# Refining a minibinder against a Zymobacter STAS domain protein

The target is an anti-sigma-factor antagonist (STAS) domain protein from Zymobacter: MNAQATMEQGRVTMDAGRQVLSLQGPVSFDTAALLADEGCRLLKQVAPETAVSIDARGVQHSSSATLTVVLEWWRALNARQLRLKDVLLPEQMRPLVALSGLNRILPER

The starting design is a minibinder of 89 residues: MESEEERKERELRRRLDRNKNNFKRTLDEILVIIERSEESEEEKRERKKRVLRVMKMLLDPFEEEVKNPVAKEVLREMREYVEEKEREV

The binder's three helices lie across a mostly helical site. At one end is the target's aromatic F29, near the acidic D30 and D37. The middle offers L67, L71, E72, W74 and R75, and the other end runs from L96 to I105, including the positively charged R104.

All structures and binding outcomes here are computer predictions, with nothing measured. Each mutant is built from, and compared with, the working design, meaning the best one so far.

## L16→Y + F23→K + M55→V + V74→L

The combination L16→Y + F23→K + M55→V + V74→L is predicted to weaken binding. In the starting design, binder L16 rests against target F29 and binder M55 against target L71, while binder F23 and V74 only graze the target. The mutant cannot be placed with confidence, so its contacts are unknown. Tyrosine may crowd F29, or the shorter valine may fail to reach L71. The starting design stays.

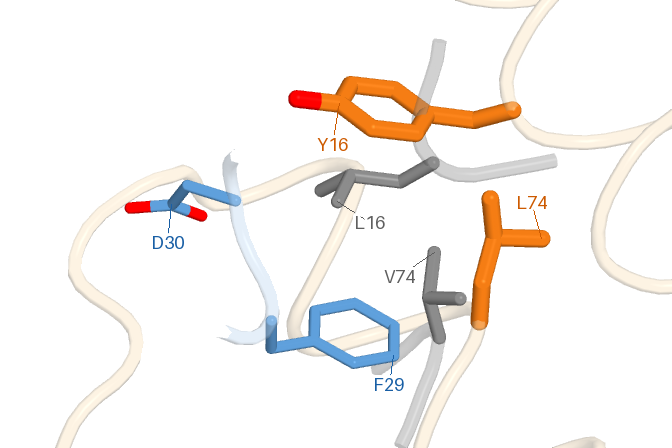
L16→Y and V74→L beside target F29 and D30, with old side chains in gray, new ones in orange and target residues in blue. Dashes in these pictures mark polar contacts in a single prediction; the text follows the consensus of the predictions, so the two can differ.

## R25→A + T26→I

R25→A + T26→I, in the first helix, is expected to hurt. Binder R25 lies along target R75 despite their shared positive charge, and binder T26 touches target L71. Alanine would remove the repulsion but also the packing, while isoleucine needs more room than threonine. With no reliable model of the complex, either explanation is a guess. The pair is dropped.

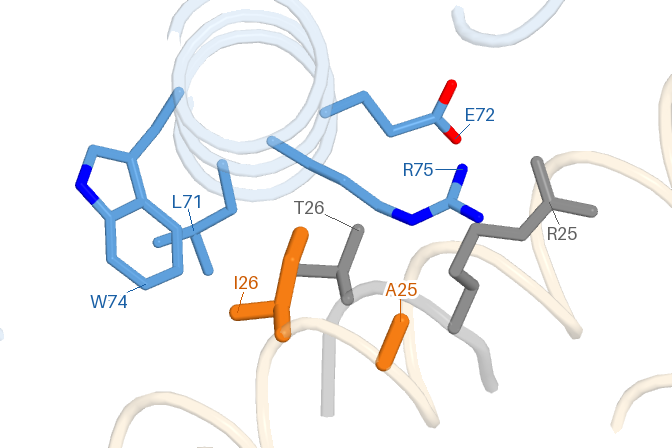
T26→I and R25→A with target L71, E72, W74 and R75.

## R47→F + F62→M

Predicted binding is improved by R47→F + F62→M, both in the second helix. Binder R47 makes a hydrogen bond to the backbone of target G101, but it also brings a positive charge close to target R104. Phenylalanine gives up that bond and lies against both residues without the repulsion. At binder position 62, flexible methionine keeps the contacts with target F29 and A65 and adds S64. Either change could supply the gain, and both enter the working design.

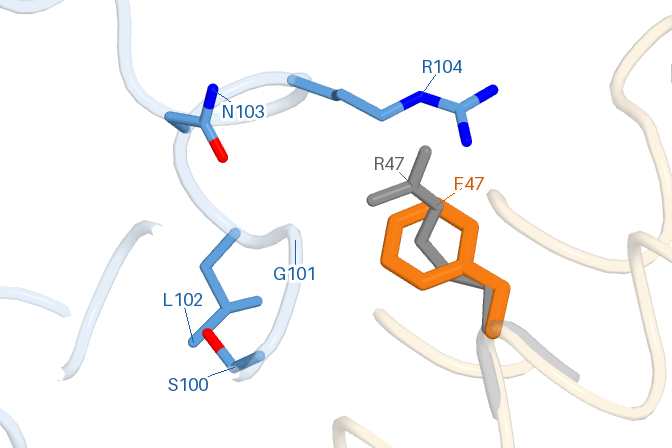
R47→F beside target S100, G101, L102, N103 and R104.

## E39→K + E65→Q

E39→K + E65→Q is predicted to be strongly deleterious. Binder E39, in a loop, forms a salt bridge with target R104, whereas binder E65 has no consistent partner. The mutant's placement is uncertain, but the charge reversal is the likelier culprit because it would turn attraction into repulsion. Neither change is kept.

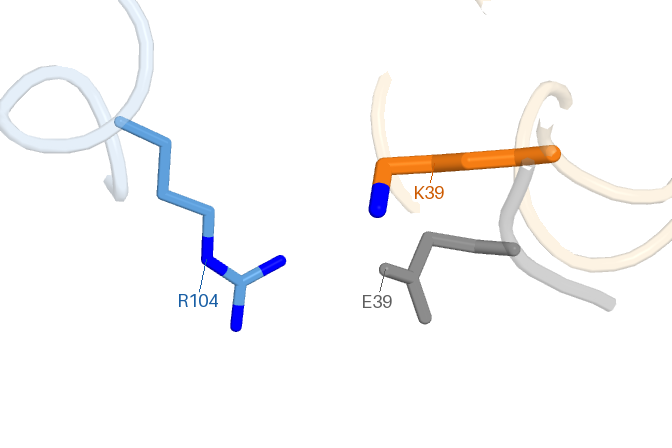
E39→K with target R104.

## V54→L + V66→I

With V54→L + V66→I, predicted binding is essentially unchanged. Binder V54 sits against target L96, L99 and S100, and leucine trades L99 for L102. Binder position 66 makes no lasting contact with either side chain, while binder L16 picks up target D30. The packing seems to be rearranged without being improved, so the working design stands.

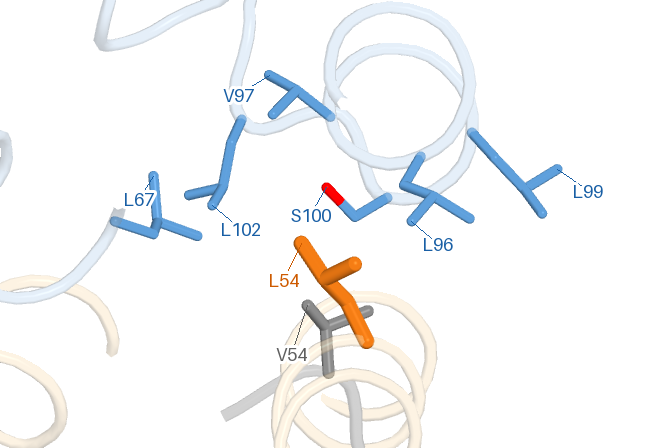
V54→L among target L67, L96, V97, L99, S100 and L102.

## E39→D + A71→S

E39→D + A71→S is predicted to boost binding greatly. Aspartate preserves the salt bridge to target R104 with a shorter side chain, which may have less freedom to lose on binding. In the third helix, serine keeps alanine's contact with target F29, and its hydroxyl adds a hydrogen bond to target D30.

The gain comes even though binder I30 loses touch with target L71, and binder V51 with target L102. The credit cannot be divided between the changes, and both are carried forward.

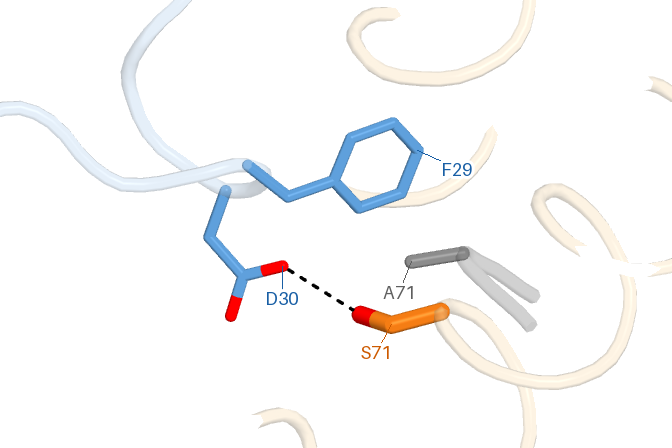
A71→S next to target F29 and D30.

## L12→R + R25→E + D39→S + M78→E

Predicted binding is sharply reduced by L12→R + R25→E + D39→S + M78→E. Binder E25 turns the repulsion with target R75 into a salt bridge, and binder R12 just brushes target D30. However, serine at 39 loses the bridge to target R104, which now has the positive binder R50 nearby. Glutamate at 78 also puts a charge against the ring of target F29, where methionine offers a nonpolar surface. These costs plausibly outweigh the new bridge, and the mutant is discarded.

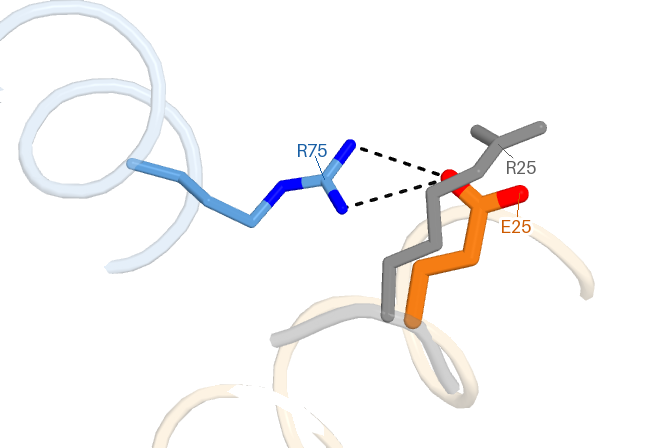
R25→E with target R75.

## V51→T + L58→S

V51→T + L58→S is expected to hurt considerably. Binder L58 nestles against target S64, L67 and L96, with a backbone hydrogen bond to S64. Serine retains only glancing contact with S64 and L67. Binder position 51 is marginal to the interface before and after, so losing the leucine's hydrophobic bulk probably matters more. Both changes are left behind.

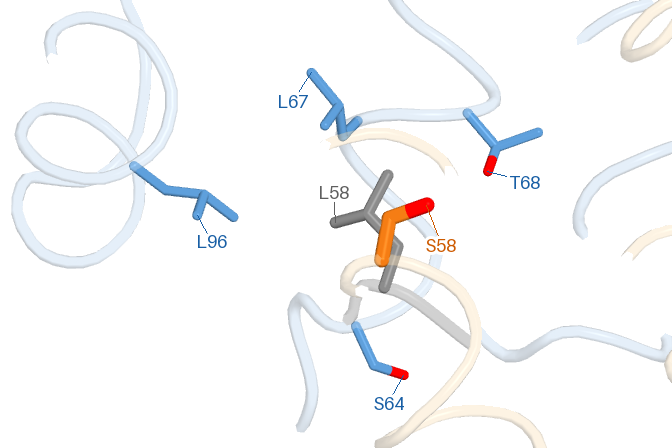
L58→S with target S64, L67, T68 and L96.

## D39→L + R50→V

The pair D39→L + R50→V is predicted to diminish binding severely. In the working design, binder D39 pairs with target R104 and binder R50 leans on target S100. No dependable arrangement emerges for the mutant, but leucine cannot form a salt bridge and valine has much less reach than arginine. The pair is rejected, adding to the evidence that position 39 needs an acid.

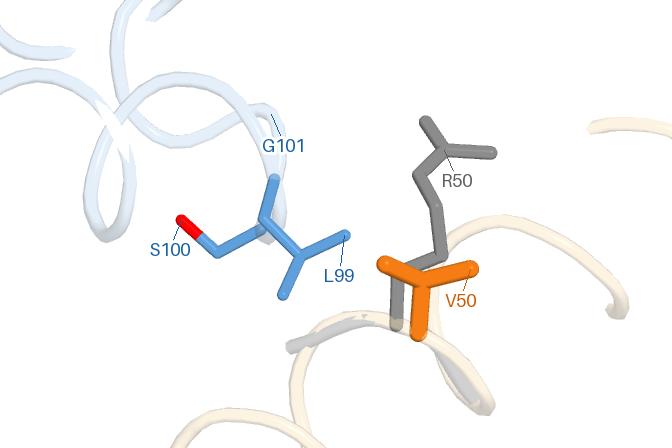
R50→V, overlaid on the working design's pose, with target L99, S100 and G101.

## F47→L + V54→R

F47→L + V54→R is predicted to weaken binding greatly. Binder F47 covers target G101 and R104, and binder V54 faces target L96, L99 and S100. A long, charged arginine probably fits poorly among those leucines, and losing the aromatic ring may add to the cost. The mutant's model is too uncertain to confirm either idea, and the working design is retained.

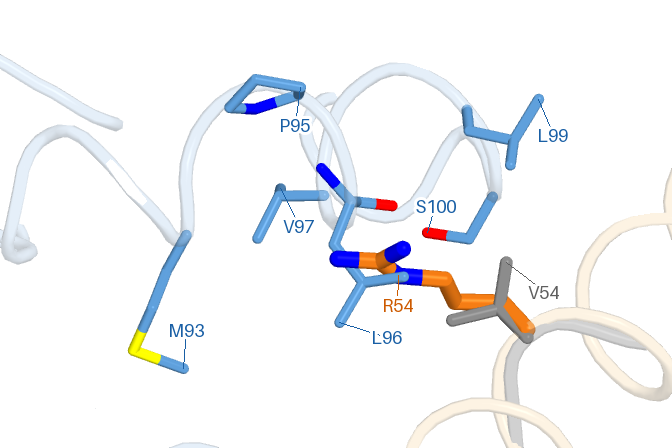
V54→R, overlaid on the working design's pose, with target M93, P95, L96, V97, L99 and S100.

## R25→W + T26→N + V51→T + M57→I

Together, R25→W + T26→N + V51→T + M57→I are predicted to be highly deleterious. Beforehand, binder R25 and T26 both engage target R75, with T26 also touching target L71. Binder M57 reaches target L99, and binder V51 skims the surface nearby. Bulky tryptophan or more polar asparagine could disturb the middle of the site, but without a trustworthy structure no change can be singled out. None is adopted.

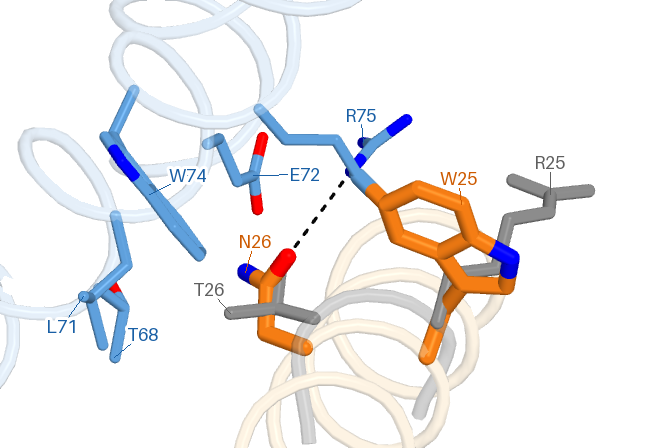
T26→N and R25→W with target T68, L71, E72, W74 and R75.

## N22→K + F47→S

With N22→K + F47→S, predicted binding is much reduced. Binder N22 touches target E72 and makes a hydrogen bond to target R75, which a lysine might repel. Serine at 47 would remove most of the surface that meets target G101 and R104. The new contacts cannot be established, though both mutants that replace F47 fare badly, which suggests the ring is useful. The working design stays as it is.

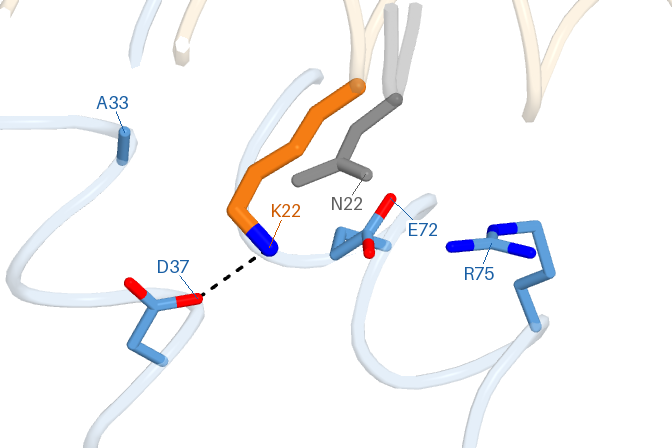
N22→K near target A33, D37, E72 and R75.

## L31→F

L31→F is predicted to be neutral. Neither leucine nor phenylalanine at this first-helix position keeps contact with the target. Elsewhere, binder N22 gains a hydrogen bond to target E72 and binder I33 reaches target I105, which shows that extra modelled contacts need not bring a benefit. The change is not kept.

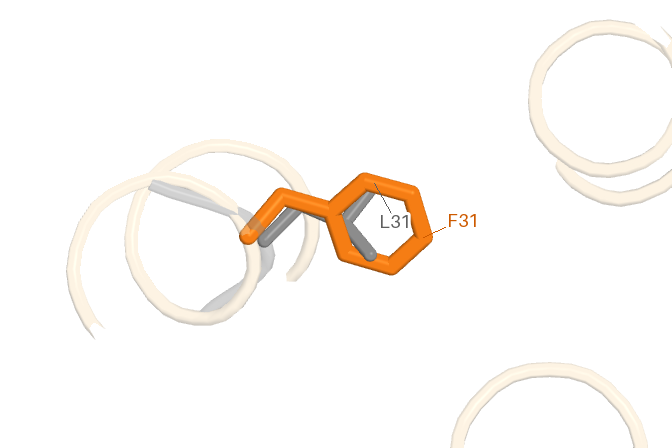
L31→F, with no target residue close enough to draw.

## I33→K

I33→K is predicted to strengthen binding. Binder I33 touches target W74, while lysine reaches both W74 and I105. Lysine's long hydrocarbon stem can lie along nonpolar groups and leave its charge in water, which may suit this spot.

The surroundings shift too. Binder I30 regains target L71, binder V51 regains target L102, and binder E29 meets target W74 while losing a salt bridge to target R75. Part of the benefit may therefore be indirect. K33 joins the working design.

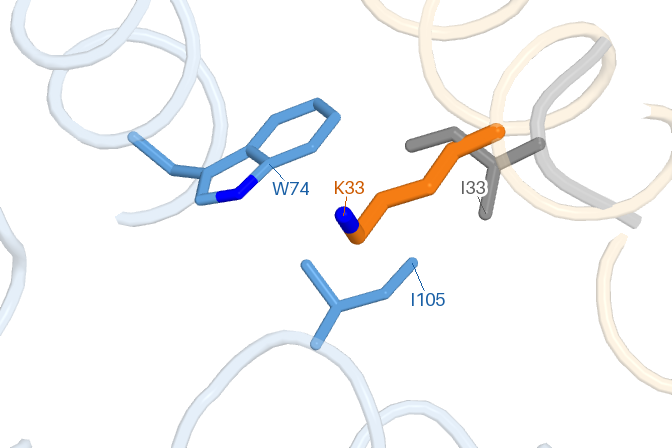
I33→K beside target W74 and I105.

## R50→N + L75→F

R50→N + L75→F is expected to hurt. Binder position 50 still touches target S100, and position 75 still touches target F29, but binder S71 loses its packing against F29. The larger phenylalanine may disturb the fit around that ring, although a cost from asparagine cannot be excluded. The pair is set aside.

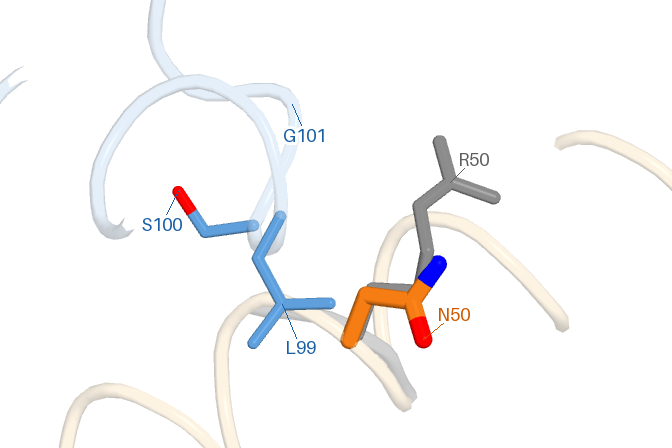
R50→N with target L99, S100 and G101.

## R18→K + T26→V + E29→D + P61→G

The set R18→K + T26→V + E29→D + P61→G is expected to help. Valine, similar in shape to threonine, gives up a hydrogen bond to target R75 but fits against target L71, E72 and R75. Binder D29 keeps the contacts with target W74 and R75 and adds a salt bridge to R75. Binder K18 preserves the bridge to target D37, and position 61 still only grazes target S64.

Elsewhere, binder N19 gains target F29, binder N22 loses its hydrogen bond to target R75, and binder M55 leaves target L71. Better packing and charge pairing around R75 is a plausible explanation, though no change is tested alone. All four pass into the working design.

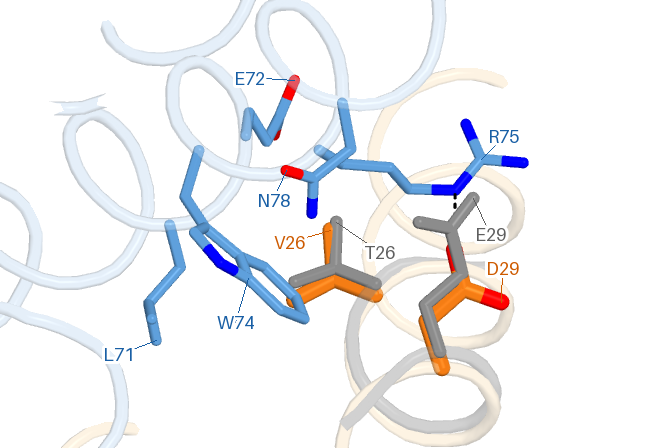
T26→V and E29→D with target L71, E72, W74, R75 and N78.

## K8→R + N22→Q

K8→R + N22→Q leaves predicted binding about the same. Binder position 8 stays out of the interface. At 22, where asparagine now hardly reaches target E72, the longer glutamine rests against it and makes a hydrogen bond to target D37. Such a bond may do little more than replace one with water. Neither change is taken up.

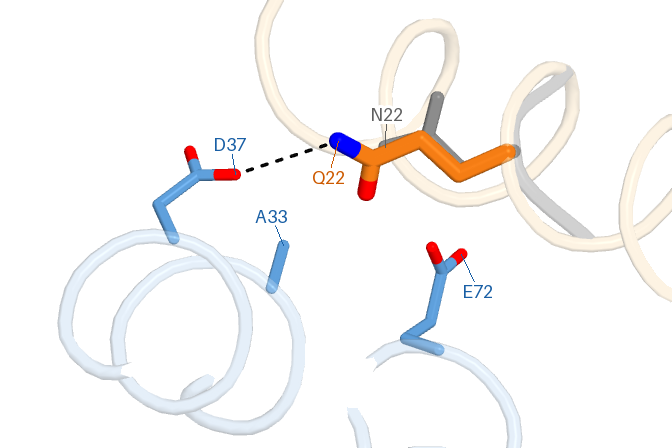
N22→Q near target A33, D37 and E72.

## N68→S

N68→S is predicted to be neutral. This binder loop position has no stable contact with the target before or after, so exchanging small polar residues plausibly matters little. The working design keeps N68.

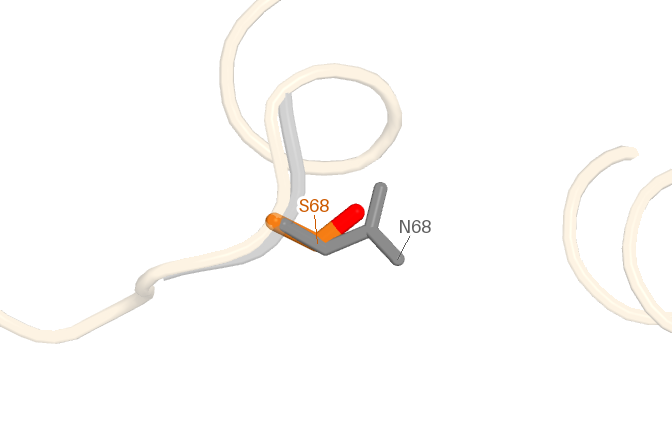
N68→S, with no target residue near enough to show.

## L75→M

L75→M is predicted to diminish binding. Both side chains at this third-helix position lie against target F29, so the contacts do not explain the difference. Branched leucine may simply fit more snugly than flexible methionine. The binder keeps L75.

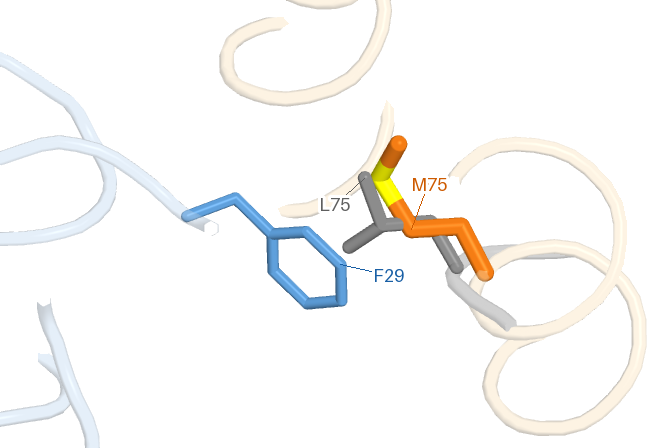
L75→M beside target F29.

## The resulting design

The best design overall has this sequence: MESEEERKERELRRRLDKNKNNFKRVLDDILVKIERSEDSEEEKREFKKRVLRVMKMLLDGMEEEVKNPVSKEVLREMREYVEEKEREV

It carries R18→K + T26→V + E29→D + I33→K + E39→D + R47→F + P61→G + F62→M + A71→S. Its predicted binding is greatly improved over the start, and its interface is modelled with confidence.

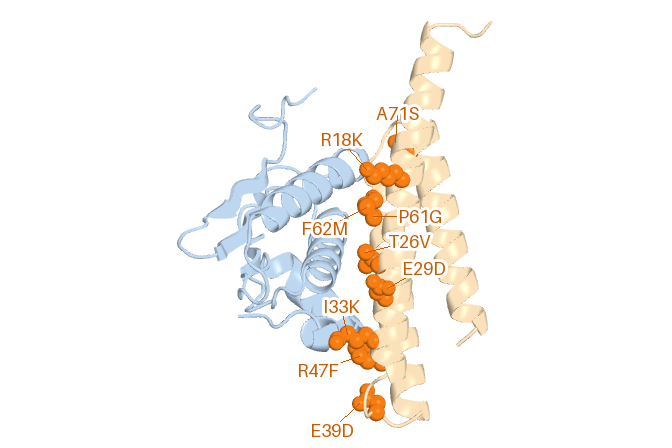
The whole final complex, with the target in pale blue, the binder in pale orange and side chains that differ from the start as orange spheres.

## What this target wants from a binder

Around target F29, the predictions favor a largely nonpolar cradle of binder L16, M62, V74, L75 and M78, with leucine preferred to methionine at 75. Polar partners line the rim, where binder S71 meets target D30 and binder K18 meets target D37.

In the middle, they favor compact hydrophobic residues at binder 26 and 30 against target L71, an aspartate at 29 for target R75, and a lysine at 33 along target W74 and I105. Binder L58 supplies hydrophobic bulk against target S64 and L67.

Near target R104, they favor an acid at binder 39 and an uncharged aromatic ring at 47. Binder 54 appears to accept valine or leucine against target L96 and S100.

The predictions argue against removing the acid at 39, shrinking binder F47 or L58, and putting charges at the nonpolar binder positions 54 and 78, though each of these warnings comes from combined changes. Changes away from the interface, as at binder 31 and 68, bring no predicted gain.